Biochemist: One leucine on a helix of the target has nanobody side chains gathered all around it. It belongs to a bacterial peptidase A2 domain-containing protein, and these are our starting sequences.

Target: MSHRFDLQERLIIVPVRLFGPAGDTIVRFALDTGASRTLVNTEVMVLLGYDLAMASDRIEVTTGSGIEFCVRLPVECLESVGRALERFPVLCHTLPPSAQIDGLLGLDFFRGCYLGIDLRNGEITVTP

Nanobody binder: EVQLVESGGGLVQAGGSLRLSCVASGIIFDSHILAWYRQPPGNERDWVATIFRKRTLYADSVKGRFTVSRDNAKNTLYLQMNSLEPEDTATYYCWDYNRRIWGQGTLVTVSS

Computed backbone of the complex, before any changes:
Amino acid sequence: MSHRFDLQERLIIVPVRLFGPAGDTIVRFALDTGASRTLVNTEVMVLLGYDLAMASDRIEVTTGSGIEFCVRLPVECLESVGRALERFPVLCHTLPPSAQIDGLLGLDFFRGCYLGIDLRNGEITVTP
Amino acid sequence: EVQLVESGGGLVQAGGSLRLSCVASGIIFDSHILAWYRQPPGNERDWVATIFRKRTLYADSVKGRFTVSRDNAKNTLYLQMNSLEPEDTATYYCWDYNRRIWGQGTLVTVSS
């Protein structure tokens, strides 16, 4: 199964449907094979109805500016590129507005799949 | 291609009210995150209000005075602005977060 992406973007941008207590929305993620964990912009998680202040799971992450703590919580469902994962743990972190993305789709999302990236034709292939 | 067009701006006395409209040339889905921003003269664009499904969020400076709403049948986003103050003077923009598109803006001037 192949999914197209826009070769004019600087990053590999894929649509991601996120589900939460307040409903679902489709947002823009960068597919990032250099990220071990999927990350979602905190503001989107709040709009979806998640209560980040009550989350007990905090993960220390290293960023370019140092060490920060991120909330980790399972989303009800995360769908992208023909794949849907329920109760999928994501990291919540604020992204700069200039990034023009709402999250990073990391290797944890693709665990156990073949992932093919065709940078010539703008196609992503995902097979279980 | 969906376009957003704001209207309803104008000159109003302090304490007055205006209702802004933002009409989309395509369908506004209930799942879209829609927002109003404003740009005061000589300043950067500031967030005003957001609507997603039945949730609404407001900047502290407008809470209790402004109300964001949507009419999906008319593909329209609204901003009801009450108790206007001179500090509310700005060009107001609507924003479809999911499509990454801005409207062209409508100017609101609040005189003292």

What does the site look like?

Structural biologist: That leucine is the target's Leu47, covered by the binder's Ile33, Thr50, Phe52 and Leu57. Nearby are a target strand running from Asp24 to Arg28 and a loop carrying Asp102. Numbering is sequential along each chain, with no antibody scheme. Every structure and effect on binding here is computed from a model of the interface, and none is measured. Each round tries a mutation on the template, meaning the best design so far.

Biochemist: Start in CDR1. How is binding affected by S31T?

Structural biologist: It isn't, really, in the prediction, so the template stays. The binder's Ser31 hydrogen-bonds to the target's Thr25 through the backbone, and threonine does the same. Its extra methyl group finds no new contact. The binder's Arg53 loses a hydrogen bond to the backbone of target Asp24, at no evident cost.

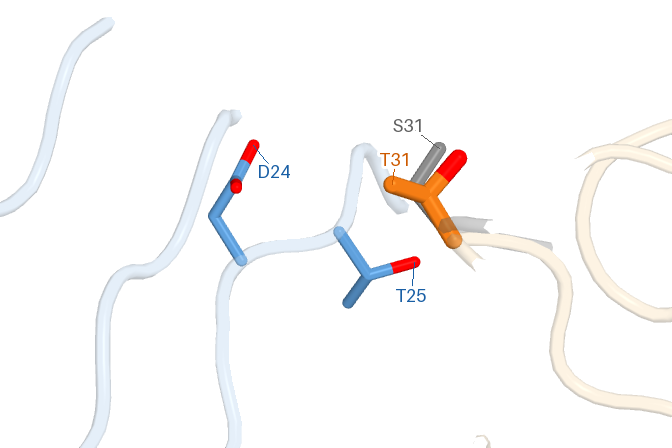
S31T beside Asp24 and Thr25, with the old side chain in gray, the new one in orange and target residues in blue. The close-ups each come from a single predicted structure, whose polar contacts are dashed; the text counts only contacts that most of the models share.

Biochemist: Tell me whether R100K, in CDR3, hurts or helps.

Structural biologist: It's predicted to help, and Lys100 enters the template. The binder's Arg100 forms a salt bridge with the target's Asp102, but also brings its positive charge close to the target's Arg28. Lysine keeps the salt bridge and still rests against Arg28, without that close approach of like charges. Relief from repulsion may outweigh the hydrogen bond it gives up to the backbone of target Gln100.

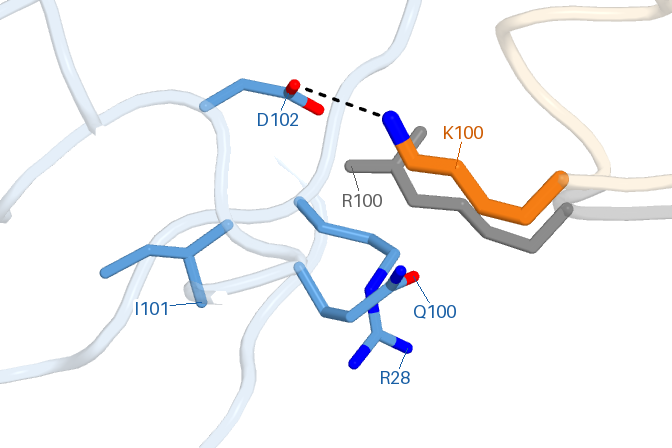
R100K with the target's Arg28, Gln100, Ile101 and Asp102.

Biochemist: Can the F52W variant out-bind the template?

Structural biologist: No, it's predicted to fall far short. Phe52, in the binder's CDR2, lies between the target's Ala22, Asp24 and Thr25 on one side and Leu47 and Leu48 on the other. With tryptophan there is no reliable model of the complex, so I can't describe new contacts. The larger ring may simply not fit.

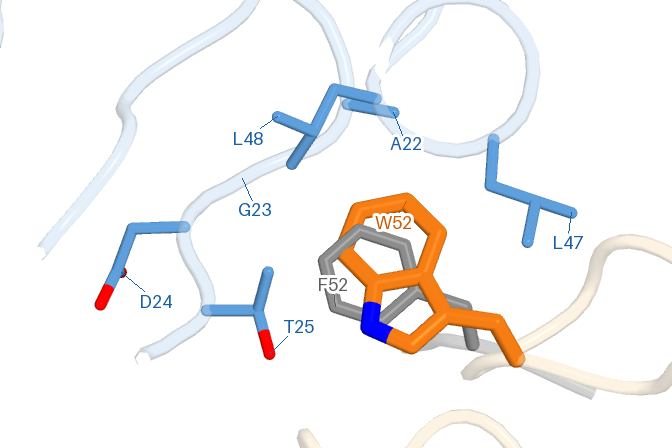
F52W among the target's Ala22, Asp24, Thr25, Leu47 and Leu48.

Biochemist: What does N98R, in CDR3, do to binding?

Structural biologist: It weakens predicted binding greatly, and we keep asparagine. The binder's Asn98 hydrogen-bonds to the target's Thr25 and the backbone of Ile26. The arginine variant can't be placed on the target with confidence. My inference is that a short amide meets the strand at a distance that a long, charged side chain can't match.

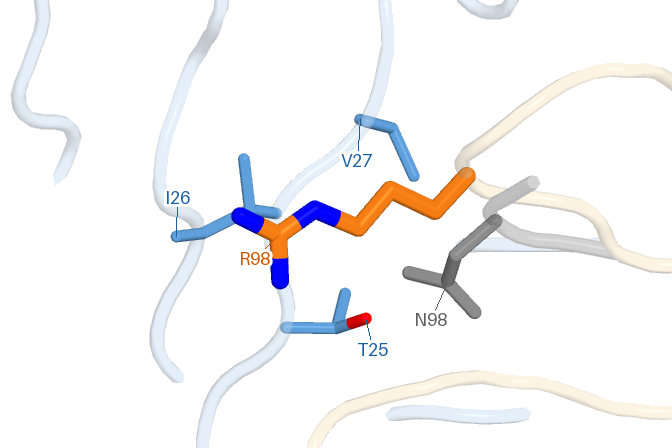
N98R next to the target's Thr25, Ile26 and Val27.

Biochemist: And Y97R, next door: does it hurt or help?

Structural biologist: It helps, by the prediction, and Arg97 is carried forward. The binder's Tyr97 lies against the target's Val44 and Asp102 and hydrogen-bonds to the aspartate. Arginine keeps that packing while forming salt bridges with both Glu43 and Asp102, and a positive group between those target acids plausibly explains the gain. Elsewhere, the binder's framework Tyr37 meets target Pro97, and its Arg55 adjusts against target Ala22 and Leu47.

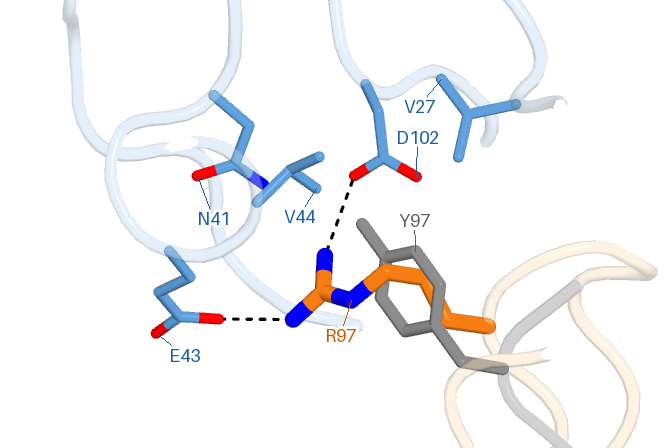
Y97R with the target's Glu43, Val44 and Asp102.

Biochemist: Back in CDR1, can S31W out-bind the template?

Structural biologist: Yes, the model says it can, so Trp31 joins the template. The backbone hydrogen bond to the target's Thr25 survives, and the indole now lies across Thr25 and Ile26. The binder's Ile33 reaches Thr25 too. A broad ring seems to cover strand surface that serine and threonine leave unused.

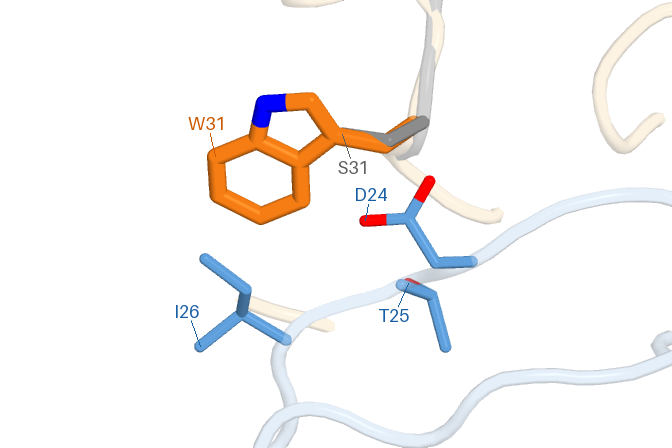
S31W along the target's Asp24, Thr25 and Ile26.

Biochemist: How does binding respond to L57P, in CDR2?

Structural biologist: Positively, in the prediction, and we keep Pro57. Both leucine and proline touch the target's Leu47, while the binder's Phe52 and Arg53 lose contact with target Ala22 and Gly23, respectively. The contacts don't explain the gain. Proline restricts the backbone and might hold this stretch in a useful shape, but that is conjecture.

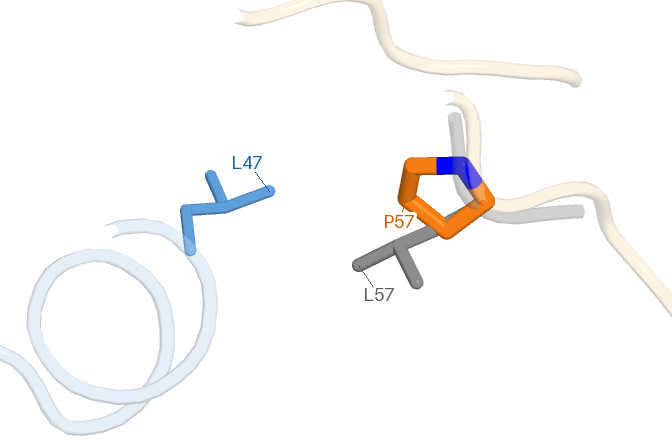
L57P against the target's Leu47.

Biochemist: Does R53V, also in CDR2, hurt or help?

Structural biologist: It's expected to hurt, so arginine stays. The binder's Arg53 makes a salt bridge with the target's Asp24 and a hydrogen bond to its backbone. Valine's side chain can do neither and only grazes target Ala22. The binder's Phe52 picks up target Gly23, but that apparently can't replace the polar hold on Asp24.

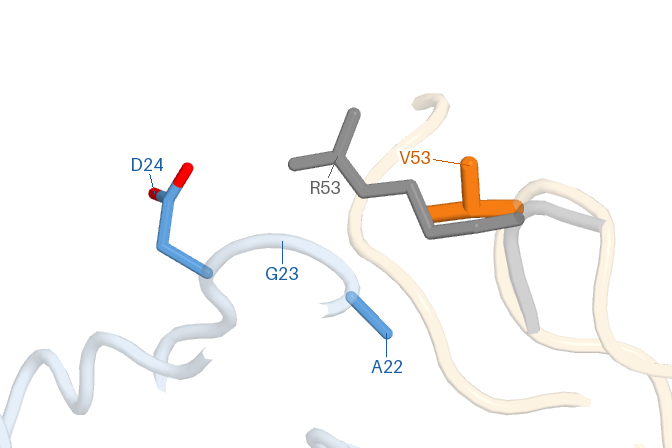
R53V near the target's Ala22, Gly23 and Asp24.

Biochemist: Can the K100L variant bind more tightly than the template?

Structural biologist: No, its predicted binding falls short. In this template the binder's Lys100 lies along the target's Arg28, Gln100 and Ile101 and pairs with Asp102. Leucine keeps Arg28 and Gln100 but loses Ile101 and the salt bridge. The binder's Tyr37 and Trp95 also come away from target Pro97, so I can't pin the decline on any single loss.

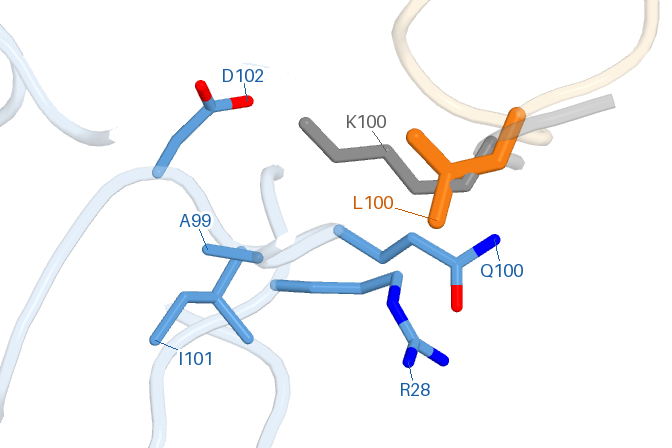
K100L with the target's Arg28, Gln100, Ile101 and Asp102.

Biochemist: How is binding affected by W31I?

Structural biologist: Negatively, according to the model, and Trp31 remains. Isoleucine keeps the backbone hydrogen bond, touches the target's Thr25 and Ile26, and even adds Asp24, while the binder's Arg53 regains target Gly23. The contacts alone don't account for the result. Perhaps a flat indole covers the strand better than a branched chain does; touching more residues needn't mean fitting better.

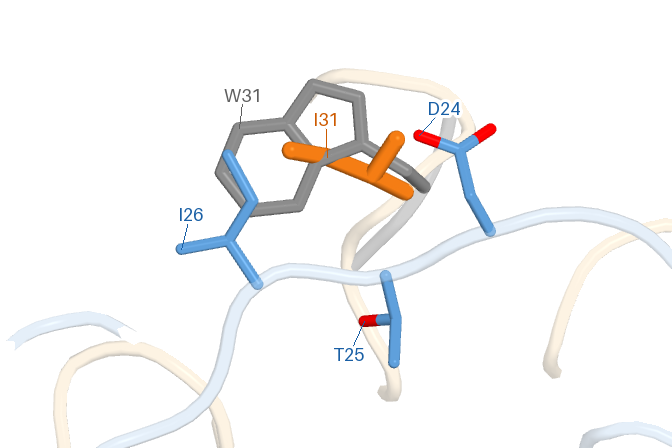
W31I beside the target's Asp24, Thr25 and Ile26.

Biochemist: Say whether F52L hurts or helps.

Structural biologist: It hurts the computed binding, so we keep Phe52. Leucine touches the target's Ala22 and Leu48 but lets go of Asp24, Thr25 and Leu47. The pose shifts: the binder's Lys54 gains contact with Ala22, but its Thr50 leaves Leu47 and its Tyr37 leaves Pro97. Its Arg53 loses the bond to the Asp24 backbone and nears the target's like-charged Arg17. With tryptophan also faring badly, phenylalanine seems the size that spans strand and helix.

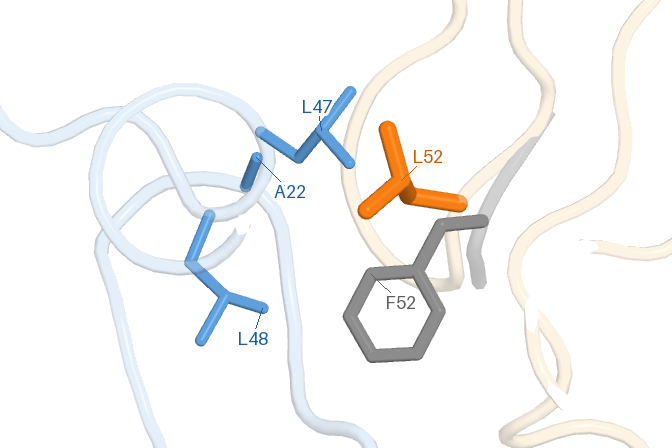
F52L with the target's Ala22, Leu47 and Leu48, the old binder laid onto the new pose.

Biochemist: Could P57N out-bind the template?

Structural biologist: No, it falls far short in the prediction. Where the binder's proline sits against the target's Leu47, asparagine scarcely reaches it. The binder's Tyr37 and Trp95 lose target Pro97, although contacts with target Ala22 and Gly23 return. A polar amide is probably a poor partner for leucine, and any rigidity from proline is gone too.

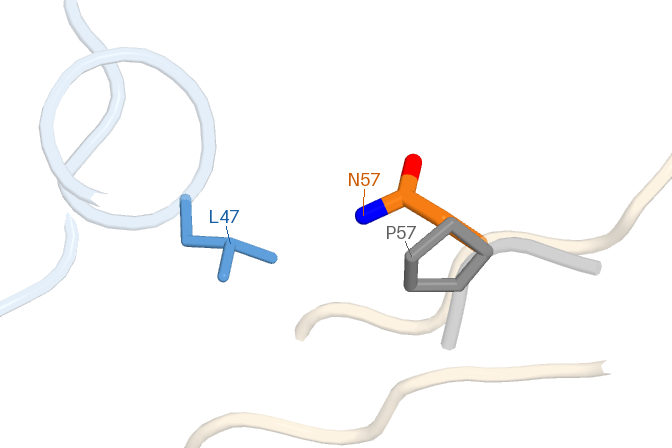
P57N next to the target's Leu47.

Biochemist: What happens to binding with R53Y?

Structural biologist: Very little is predicted to change, and the template keeps Arg53. Tyrosine gives up the salt bridge but hydrogen-bonds to both the side chain and the backbone of the target's Asp24, and rests on Gly23. Set beside valine, this suggests the position needs reach and hydrogen bonding more than a positive charge.

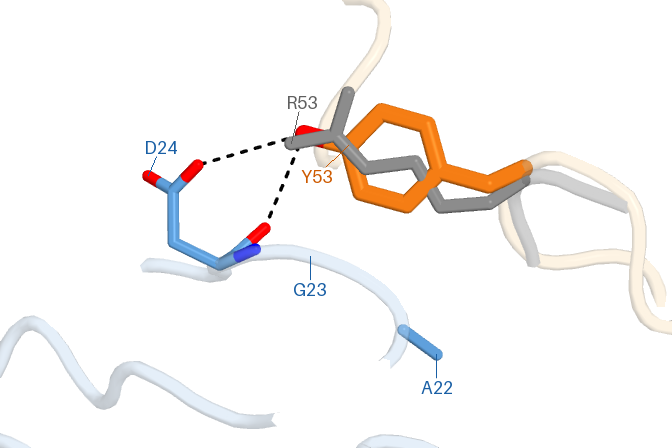
R53Y with the target's Ala22, Gly23 and Asp24.

Biochemist: Does K100Y hurt or help?

Structural biologist: Neither, by the prediction, so Lys100 stays. Like leucine, tyrosine lies against the target's Arg28 and Gln100 and loses Ile101 and the Asp102 salt bridge. That bridge therefore can't be indispensable. The binder's Arg53 gains target Gly23 and its Tyr37 loses target Pro97, but this time its Trp95 stays on Pro97. That, or the broader ring, might be why tyrosine fares better than leucine.

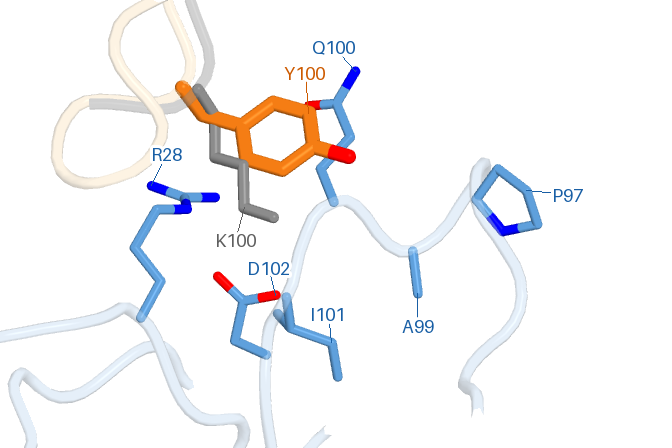
K100Y among the target's Arg28, Pro97, Gln100, Ile101 and Asp102.

Biochemist: Can the P57W variant out-bind the template?

Structural biologist: No, it's modelled to fall short, and proline stays. Tryptophan still touches the target's Leu47. The binder's Phe52 regains target Ala22 and its Lys100 adds a backbone hydrogen bond to target Gln100, but its Tyr37 and Trp95 both lose Pro97. Since proline outdoes leucine, asparagine and tryptophan, I infer that this position rewards a compact, constrained, nonpolar residue.

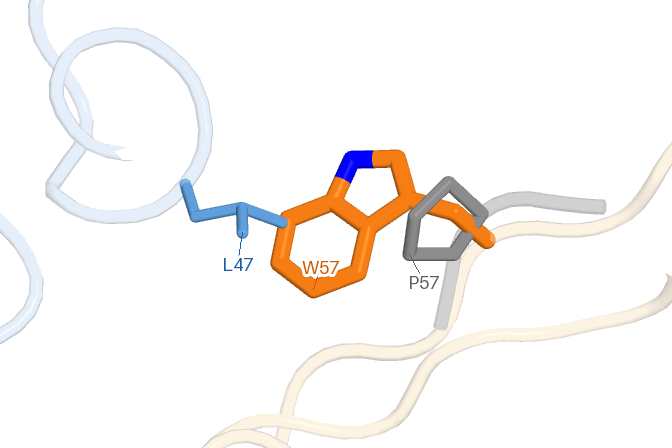
P57W against the target's Leu47.

Biochemist: How is binding affected by R55K, in CDR2?

Structural biologist: Hardly at all, in the prediction, so Arg55 stays. Either binder residue lies along the target's Ala22 and Leu47 and hydrogen-bonds to the backbone of Val46. A long chain ending in a hydrogen-bond donor appears to be enough.

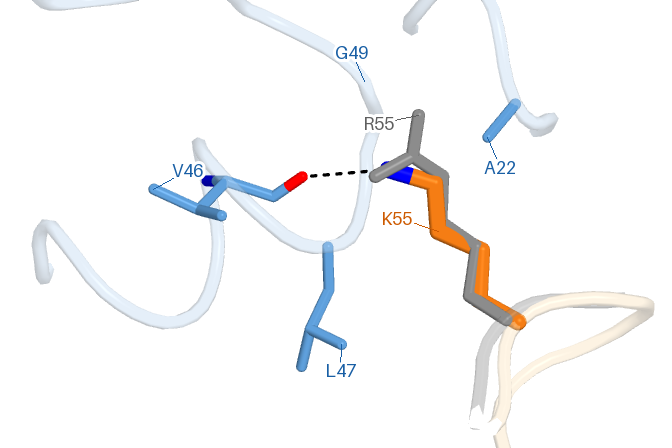
R55K with the target's Ala22, Val46 and Leu47.

Biochemist: Which design comes out best overall?

Structural biologist: The one with S31W + L57P + Y97R + R100K. Its modelled interface is confident, and it's predicted to bind far better than the starting nanobody.

Its sequence: EVQLVESGGGLVQAGGSLRLSCVASGIIFDWHILAWYRQPPGNERDWVATIFRKRTPYADSVKGRFTVSRDNAKNTLYLQMNSLEPEDTATYYCWDRNRKIWGQGTLVTVSS

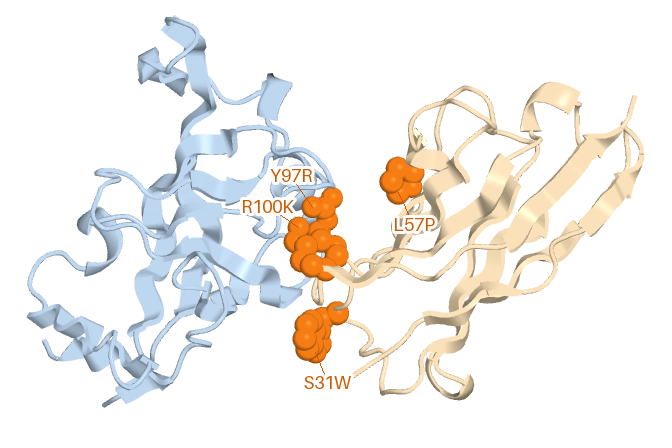
The whole final complex, with the target in pale blue, the binder in pale orange and side chains that differ from the start as orange spheres.

Biochemist: So what does this target want from a binder?

Structural biologist: The predictions favor snug cover for the target's Leu47, from the binder's Ile33, Thr50, Phe52 and Pro57, with Phe52 reaching across to the strand. Along that strand they favor a broad ring at binder position 31, a long hydrogen-bond donor such as arginine or tyrosine at 53, and the short amide of Asn98. Position 55 takes arginine or lysine to reach the helix backbone.

In CDR3, they favor Arg97 between the target's Glu43 and Asp102, and lysine or tyrosine at 100 beside the target's Arg28. The binder's Tyr37 and Trp95 rest on target Pro97, a contact several poorer variants lose, though neither residue is tested directly.

The predictions argue against tryptophan or leucine at binder position 52, valine at 53, asparagine or tryptophan at 57, arginine at 98, and leucine or arginine at 100. At 31, serine, threonine and isoleucine all trail tryptophan.